# Shaping a minibinder against an NTF2-related export protein

The target was an NTF2-related export protein from Blastocladiales, possibly a single domain of it. The site took in its N-terminal helices, neighbouring strands and several loops, offering both hydrophobic side chains and exposed backbone.

Target sequence: MPKEAIRTVIDLAAGAADSFVTSYFKFMDEQRASLRSLYKETSNISWNGTAYAGPAYREFYLSLPATKHVIDAYDAHPVLASATPDGNCCFQIIVHGTVKFANEKHARRFTSTFLLAPTPEQANLHYIANECLRFV

The binder had 69 residues and met the site mainly through the first of two helices.

Starting binder: GRRRRRDDDDDDERELREALAGPSLVNAVIRAADASPEERERIYERYRRSYEEYGFPKLAEALERAFRS

Predicted complex (target, then binder):
């Protein structure tokens, strides 16, 4: 790719990550039931070492106390588009921050990773294919 | 207080879907990087139509900016 296209891709990837991270944690804190549409039955999540498929993860996070996330940093990296049937890329996003649970006195520091993958049926849509959260 | 209605839930889910669809804009630019001017226009129109169909106005605006730079 030409240098200008590479720079554009980097800038757009940062914007896509910003939009996703901002919306995801806003809804997790304020309207977490709305997150159901981001996951598929094939989604795999590890929450601090415990594995969930998409539907089970929804039941799990709905059972958590209210949360308040503060995001310190995030980065995104496109995964090569040639690895997908439509040539669409996956996005790998890493997030660092803290989360305060309503029933706890102190916030916990966490790292989360997300793999955003193209939806097979709708190539211009993505879903959370993988997610991994660790308290640190 | 009354719970949020089903229409509000649909709007929230569309907002989240648009936020999740940002990678598709990156895909459009990657595809366009080595394309002829004619193919680049076809890529632009395909993605623009998809964003209009899905109701993703922020992505439609960003697509136009990226392709009209």
């Amino acid at each position: 790719m030409p240098k200008e296209a590479i720079r554009t891709v980097i800038d757009l990837a940062a914007g896509a990550a910003d939009s996703f991270v901002t919306s995801y944690f806003k809804f997790m804190d304020e309207q977490r039931a709305s997150l159901r549409s981001l996951y598929k039955e094939t989604s795999n999540i590890s929450w601090n070492g415990t594995a969930y498929a998409g539907p089970a993860y929804r039941e799990f996070y709905l059972s958590l106390p209210a949360t308040k996330h503060v995001i310190d940093a995030y980065d995104a990296h496109p995964v090569l588009a040639s690895a997908t049937p439509d040539g669409n890329c996956c996005f790998q996003i890493i997030v660092h921050g803290t989360v305060k649970f309503a029933n706890e006195k102190h916030a916990r520091r966490f790292t989360s990773t997300f793999l955003l993958a193209p939806t097979p049926e709708q190539a211009n849509l993505h879903y959370i294919a993988n997610e991994c959260l660790r308290f640190v | 207080g009354r719970r949020r209605r089903r229409d509000d839930d649909d709007d929230d889910e569309r907002e989240l879907r648009e936020a999740l669809a940002g990678p598709s804009l990156v895909n459009a630019v990657i595809r366009a990087a080595d394309a002829s001017p004619e193919e680049r226009e076809r890529i632009y129109e395909r993605y623009r139509r998809s964003y209009e169909e899905y109701g993703f106005p922020k992505l439609a605006e960003a697509l136009e900016r990226a392709f009209r730079s």

All structures and outcomes here were computed, and no affinity was measured. Each step mutated the incumbent, the best binder so far, and was compared with it.

## 1. Glu15→Val + Leu25→Asp

Binder Glu15 formed a salt bridge with target Lys26 and lay against Phe27, while Leu25 covered target Leu12. The variant came out far behind in the prediction, with no reliable binding geometry. Losing an ion pair and putting a charge beside a leucine could both have hurt.

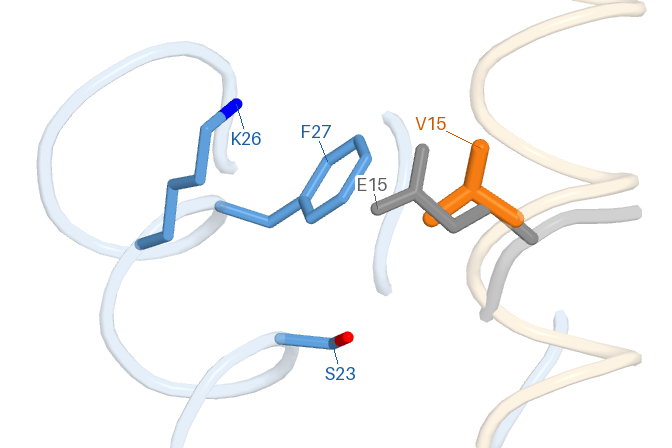
Glu15→Val near target Ser23, Lys26 and Phe27, with the old side chain gray, the new one orange and target residues blue. Throughout, dashed lines are the polar contacts of just the one model drawn; the text counts only contacts that most of the models share.

## 2. Ser24→Leu + Arg31→Ala + Tyr54→Ser

Ser24 hydrogen-bonded to the backbone of target Asn124, Arg31 grazed Asp86 and Asn88, and Tyr54 rested on Leu125. The prediction put this combination behind. Leu24 still touched target Asn124 and Ser54 hydrogen-bonded to it, while Ala31 had no consistent partner. Giving up the backbone bond or the cover over Leu125 may have been the cost.

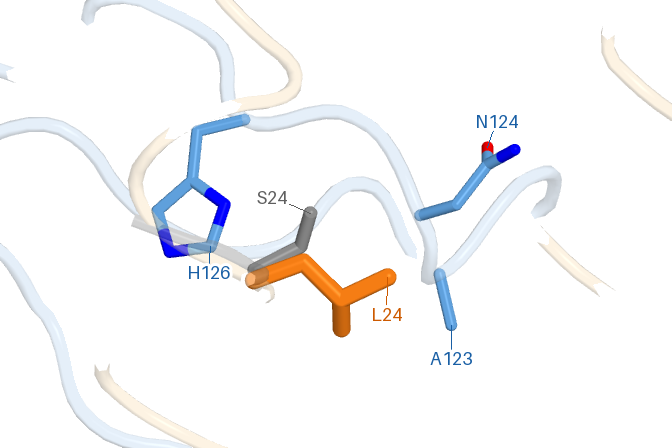
Ser24→Leu beside target Ala123, Asn124 and His126.

## 3. Arg4→Tyr + Ala21→Gln + Ser50→His

Arg4 hydrogen-bonded to target Gln31 and Ser50 to Asn124, while Ala21 skimmed Asn124 and Leu125. The variant came out about level, and the incumbent stayed. Gln21 and His50 bonded to the target backbone at His126 and Asn124, respectively, but Tyr4 disengaged and binder Ser24 lost its backbone bond. Gains and losses perhaps cancelled.

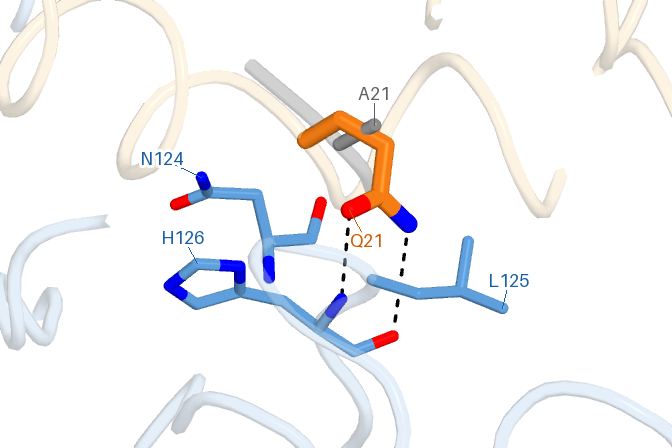
Ala21→Gln with target Asn124, Leu125 and His126.

## 4. Leu16→Phe + Pro23→Leu

Leu16 nestled among target Ser23, Phe27, Ser34, Leu35 and Leu38, and Pro23 met Phe91 and His126. This pair fell far behind, and the prediction could not place the binder with confidence. Both replacements were larger, so crowding was a plausible cause.

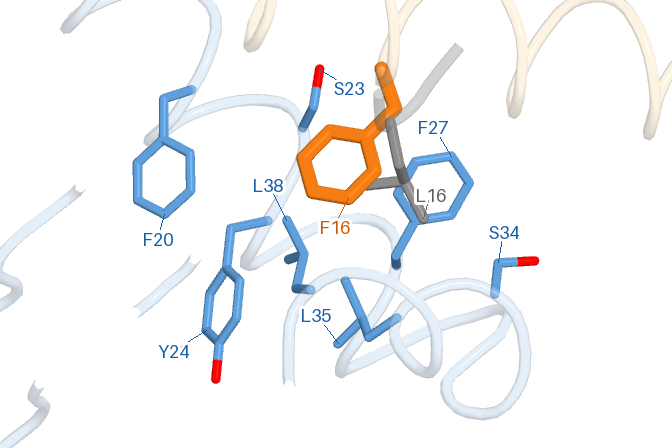
Leu16→Phe among target Phe27, Leu35 and Leu38.

## 5. Glu15→Phe + Ala19→Gly + Asn27→Lys

Glu15 paired with target Lys26, Ala19 touched Ser19, and Asn27 lay along Asn88 and Cys89, bonding to the latter's backbone. The result was far behind, without a trustworthy predicted complex. Phenylalanine could not keep the salt bridge, glycine tends to loosen helices, and lysine may have been too long for the backbone bond.

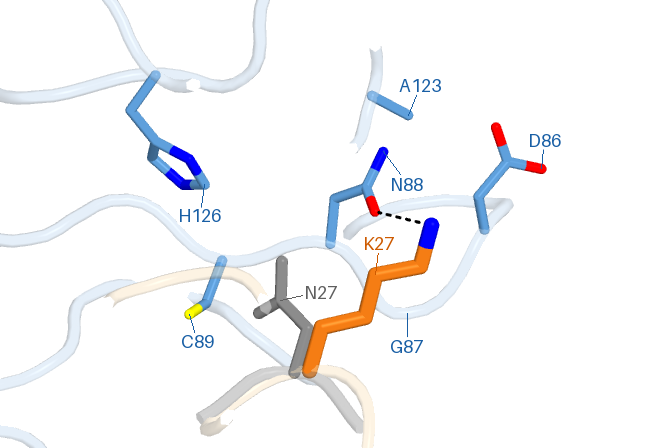
Asn27→Lys near target Asp86, Asn88 and Cys89.

## 6. Arg4→Asn + Leu16→Trp + Ser24→Asn

Arg4 and Ser24 made hydrogen bonds to target Gln31 and Asn124, and Leu16 filled the hollow by Phe27 and Leu38. In the prediction the triple mutant landed far behind, with its placement uncertain. Tryptophan probably overfilled the hollow, although the asparagines could have contributed.

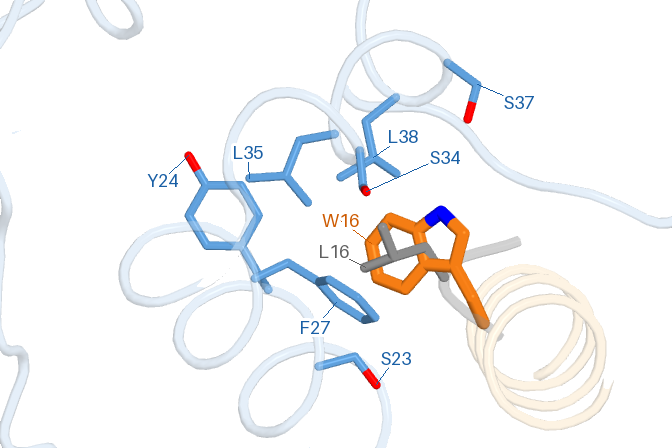
Leu16→Trp with target Phe27, Leu35 and Leu38.

## 7. Pro23→Trp + Val29→Ile

Pro23 sat against target Phe91 and His126, and Val29 against Thr8 and Leu12. The variant came out behind. Trp23 kept proline's partners and reached much further, to target Ala13, Ala16, Ala17, Ala76, Ile93 and Leu116. Ile29 shifted to target Val9, and binder Phe56 left Leu125. The large ring may have won its contacts by displacing the rest of the binder.

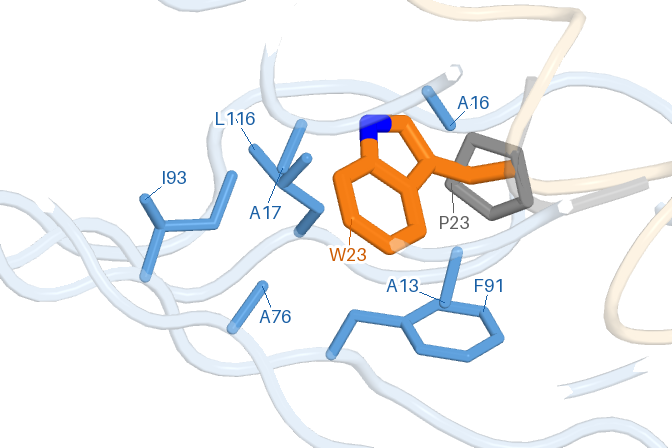
Pro23→Trp among target Ala13, Ala16, Phe91 and Ile93.

## 8. Glu15→Leu + Val29→Ile + Asp34→Lys

Glu15 engaged target Lys26 and Phe27, Val29 met Thr8 and Leu12, and Asp34 brushed Met1 and Pro2. These mutations left the design behind in the prediction. Ile29 kept valine's partners, but neither Leu15 nor Lys34 held a contact. The missing salt bridge was the most visible suspect.

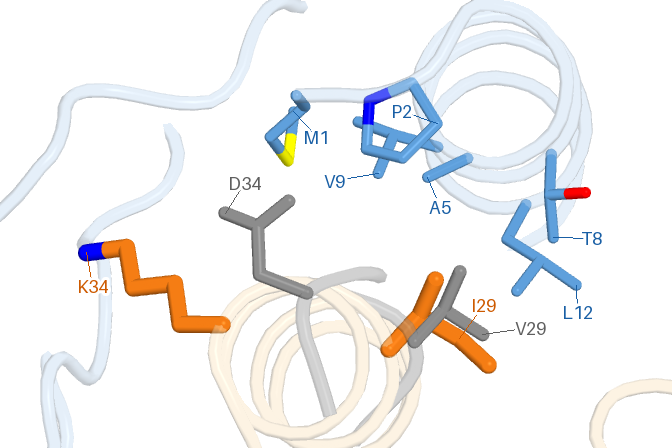
Val29→Ile + Asp34→Lys near target Met1, Pro2, Thr8 and Leu12.

## 9. Arg4→Tyr + Val26→Ser + Asn27→Val

Arg4 bonded to target Gln31, Val26 fitted between Leu12, Ala13 and Phe91, and Asn27 bonded to the Cys89 backbone. The prediction placed the variant far behind. Tyr4 lost touch, Ser26 retained only target Phe91, and Val27 met Cys89 without a hydrogen bond. Since Tyr4 had been tolerated in step 3, swapping the polar and hydrophobic roles of 26 and 27 seemed the likelier problem.

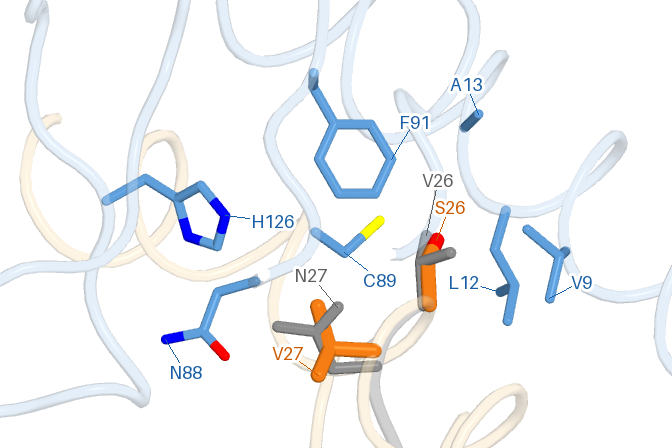
Val26→Ser + Asn27→Val with target Leu12, Ala13, Cys89 and Phe91.

## 10. Glu13→Asn + Glu15→Asp + Leu16→Ile

Glu13 and Glu15 formed salt bridges with target Arg36 and Lys26, next to Leu16 in its hollow. The variant finished far behind. Asn13 and Asp15 only skimmed the surface, and Ile16 lost target Ser34 and Leu35. Shorter polar side chains apparently lacked reach, and isoleucine's branching may have fitted less well.

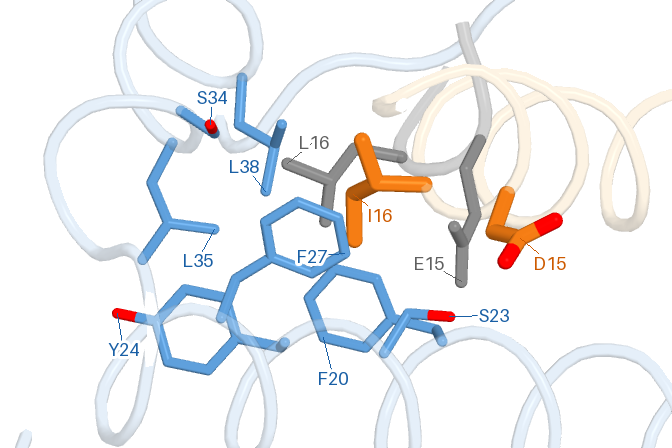
Leu16→Ile + Glu15→Asp beside target Ser23, Phe27 and Leu38.

## 11. Gly1→Ser + Leu20→Met + Asn27→Ser

Gly1 had no regular partner, Leu20 lay among target Phe20, Leu38, Leu116, His126 and Tyr127, and Asn27 bonded to the Cys89 backbone. This design came out far ahead in the prediction and became the incumbent, carrying all three mutations forward.

Ser1 stayed free. Met20 kept leucine's partners and added a backbone-to-backbone hydrogen bond with target His126, while Ser27 preserved the Cys89 bond. Binder Val26 and Ile30 gained target Pro78, and Ile30 also reached Leu80. Flexible methionine and compact serine may have let the helix seat better, though their shares could not be separated. The His126 bond had also appeared in losing variants, so it was not sufficient alone.

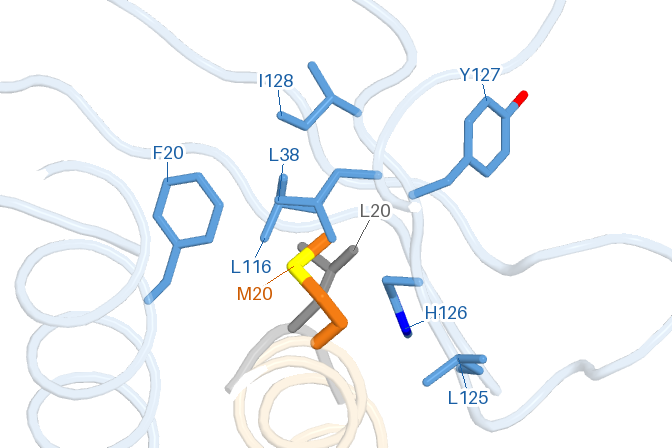
Leu20→Met among target Phe20, Leu38, Leu116, His126 and Tyr127.

## 12. Ser27→Leu + Val29→Met + Arg31→Ile

Ser27 held the target's Cys89 backbone, Val29 touched Thr8, Val9 and Leu12, and Arg31 lay against Asp86. The mutant came out behind the new incumbent. Met29 kept its partners and Ile31 moved to target Pro85, but Leu27 made no hydrogen bond. Binder Arg46 and Tyr47 also lost bonds to target Asp86 and Asn88, suggesting that this loop preferred polar company.

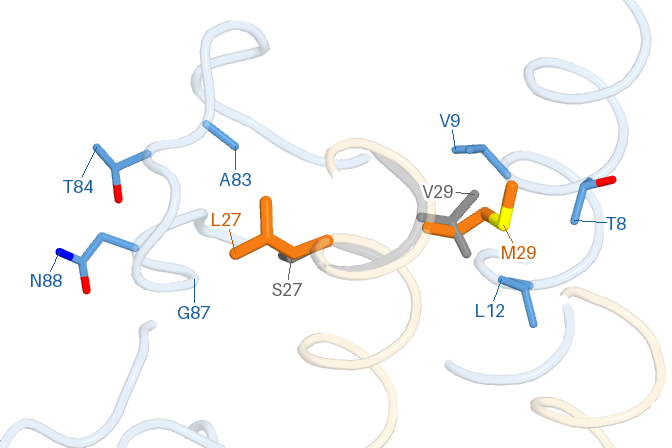
Val29→Met + Ser27→Leu near target Thr8, Leu12, Gly87 and Asn88.

## 13. Asp12→Leu + Ala19→Glu + Val26→Ser

Asp12 touched target Phe27, Ala19 faced Ser19, and Val26 contacted Leu12, Ala13, Pro78 and Phe91. The prediction left this variant far behind and gave no dependable docking. As in step 9, serine probably served the hydrophobic patch poorly, and glutamate may have been too large for alanine's place.

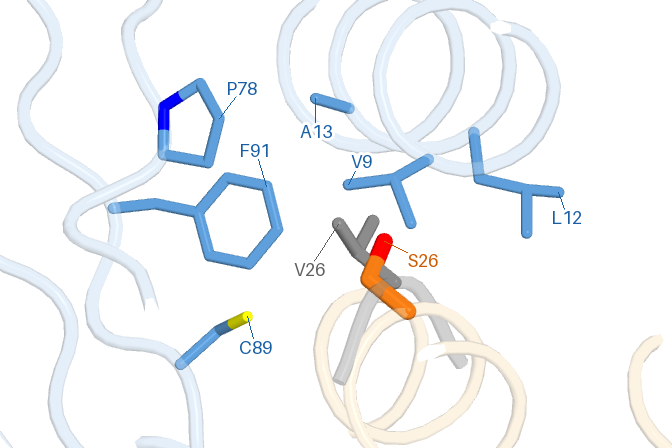
Val26→Ser with target Leu12, Ala13, Pro78 and Phe91.

## 14. Leu16→Tyr + Val29→Thr

Leu16 contacted target Phe27, Leu35 and Leu38, and Val29 spanned Thr8, Val9 and Leu12. Together the mutations came out far behind. Tyr16 hydrogen-bonded to target Ser37 and the Ser34 backbone but lost Leu35, and Thr29 lost Val9. The new polar bonds apparently could not make up for poorer hydrophobic fit.

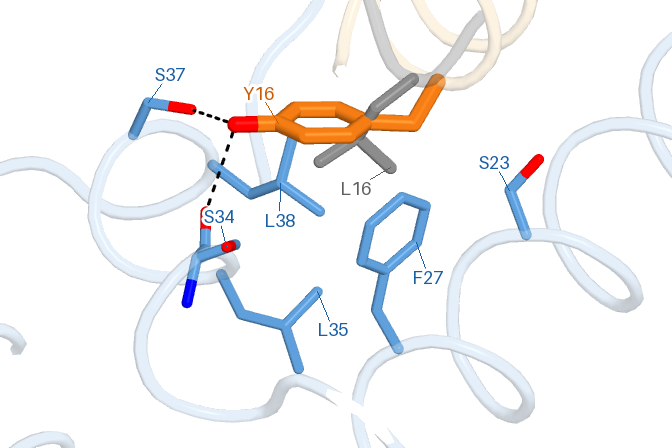
Leu16→Tyr near target Phe27, Ser34, Ser37 and Leu38.

## 15. Ser27→Val + Val29→Leu + Tyr54→Asn

Ser27 bonded to target Cys89, Val29 lay on Thr8, Val9 and Leu12, and Tyr54 now just grazed Gln122. The variant trailed far behind in the prediction. Val27 lacked the bond, Leu29 lost target Val9, and Asn54 merely brushed Asn124. Binder Val26 also lost target Ala13 and Pro78, so the helix may have shifted.

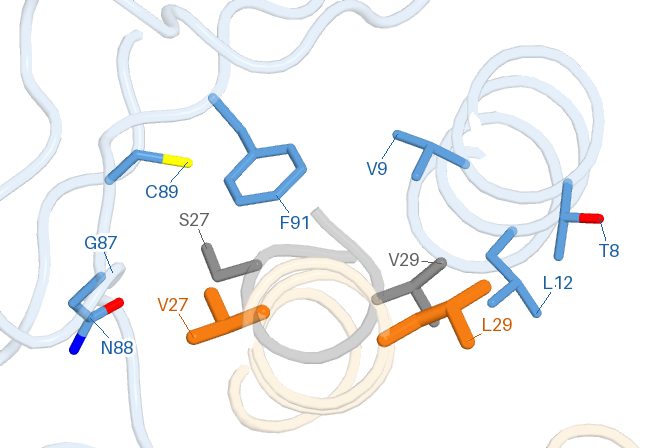
Val29→Leu + Ser27→Val beside target Val9, Leu12, Asn88 and Cys89.

## 16. Glu13→Gln + Tyr54→Leu

In this incumbent Glu13 had no persistent partner, and Tyr54 was only marginally in contact with target Gln122. The pair came out ahead, and both mutations were carried forward. Gln13 hydrogen-bonded to target Ser37 and the Ser34 backbone, while Leu54 lightly touched Ala123 and Leu125. Glutamine plausibly helped by combining glutamate's reach with an amide donor, although neither mutation was tested alone.

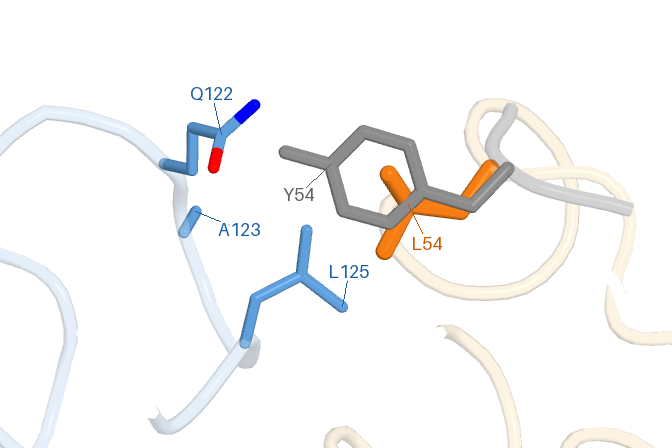
Tyr54→Leu near target Gln122, Ala123 and Leu125.

## 17. Leu25→His + Ala33→Val

Leu25 covered target Leu12, and Ala33 met Met1. The prediction put the variant far behind. Both replacements kept those partners, and hydrogen bonds were gained and lost elsewhere, so the contacts did not explain the size of the drop.

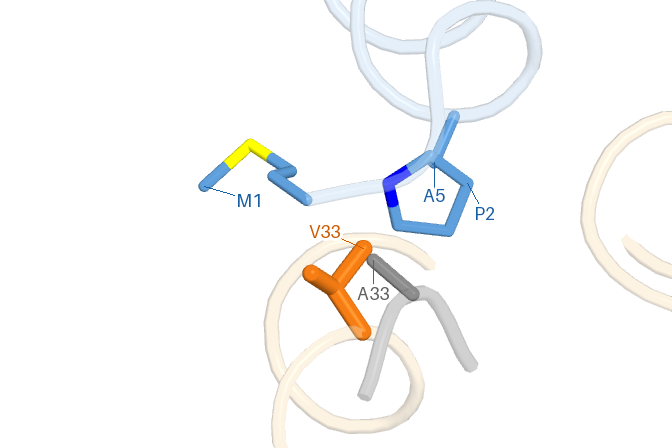
Ala33→Val with target Met1, Pro2 and Ala5.

## The resulting binder

The best design came from step 16 and carried Gly1→Ser + Glu13→Gln + Leu20→Met + Asn27→Ser + Tyr54→Leu. It stood far ahead of the start, with a confidently predicted interface.

Final binder: SRRRRRDDDDDDQRELREAMAGPSLVSAVIRAADASPEERERIYERYRRSYEELGFPKLAEALERAFRS

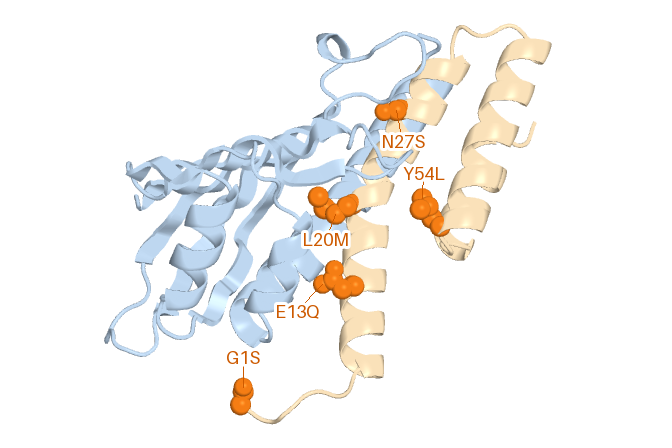
The final complex, with the target pale blue, the binder pale orange and side chains differing from the start as orange spheres.

## What this target wants

Because mutations always came in groups, preferences at single positions are inferences. The predictions favored closely fitted hydrophobic side chains along the binder's first helix: Leu16 by target Phe27, Leu35 and Leu38; Met20 by Phe20, Leu116 and Tyr127; and Pro23 by Phe91. Binder Leu25, Val26, Val29 and Ile30 continued that strip over target Val9, Leu12 and Pro78, and Ala19 was best left as it was.

Around this strip, the predictions favored polar side chains of the right length: Gln13 for target Ser34 and Ser37, Glu15 for Lys26, and a small Ser27 for the Cys89 backbone. The second helix added hydrogen bonds to target Asp86, Asn88 and Asn124.

They disfavored designs with aromatics or isoleucine at binder position 16, extra bulk at 23, polar residues at 25 or 26, hydrophobic residues or lysine at 27, and every replacement tried for Glu15 or Val29.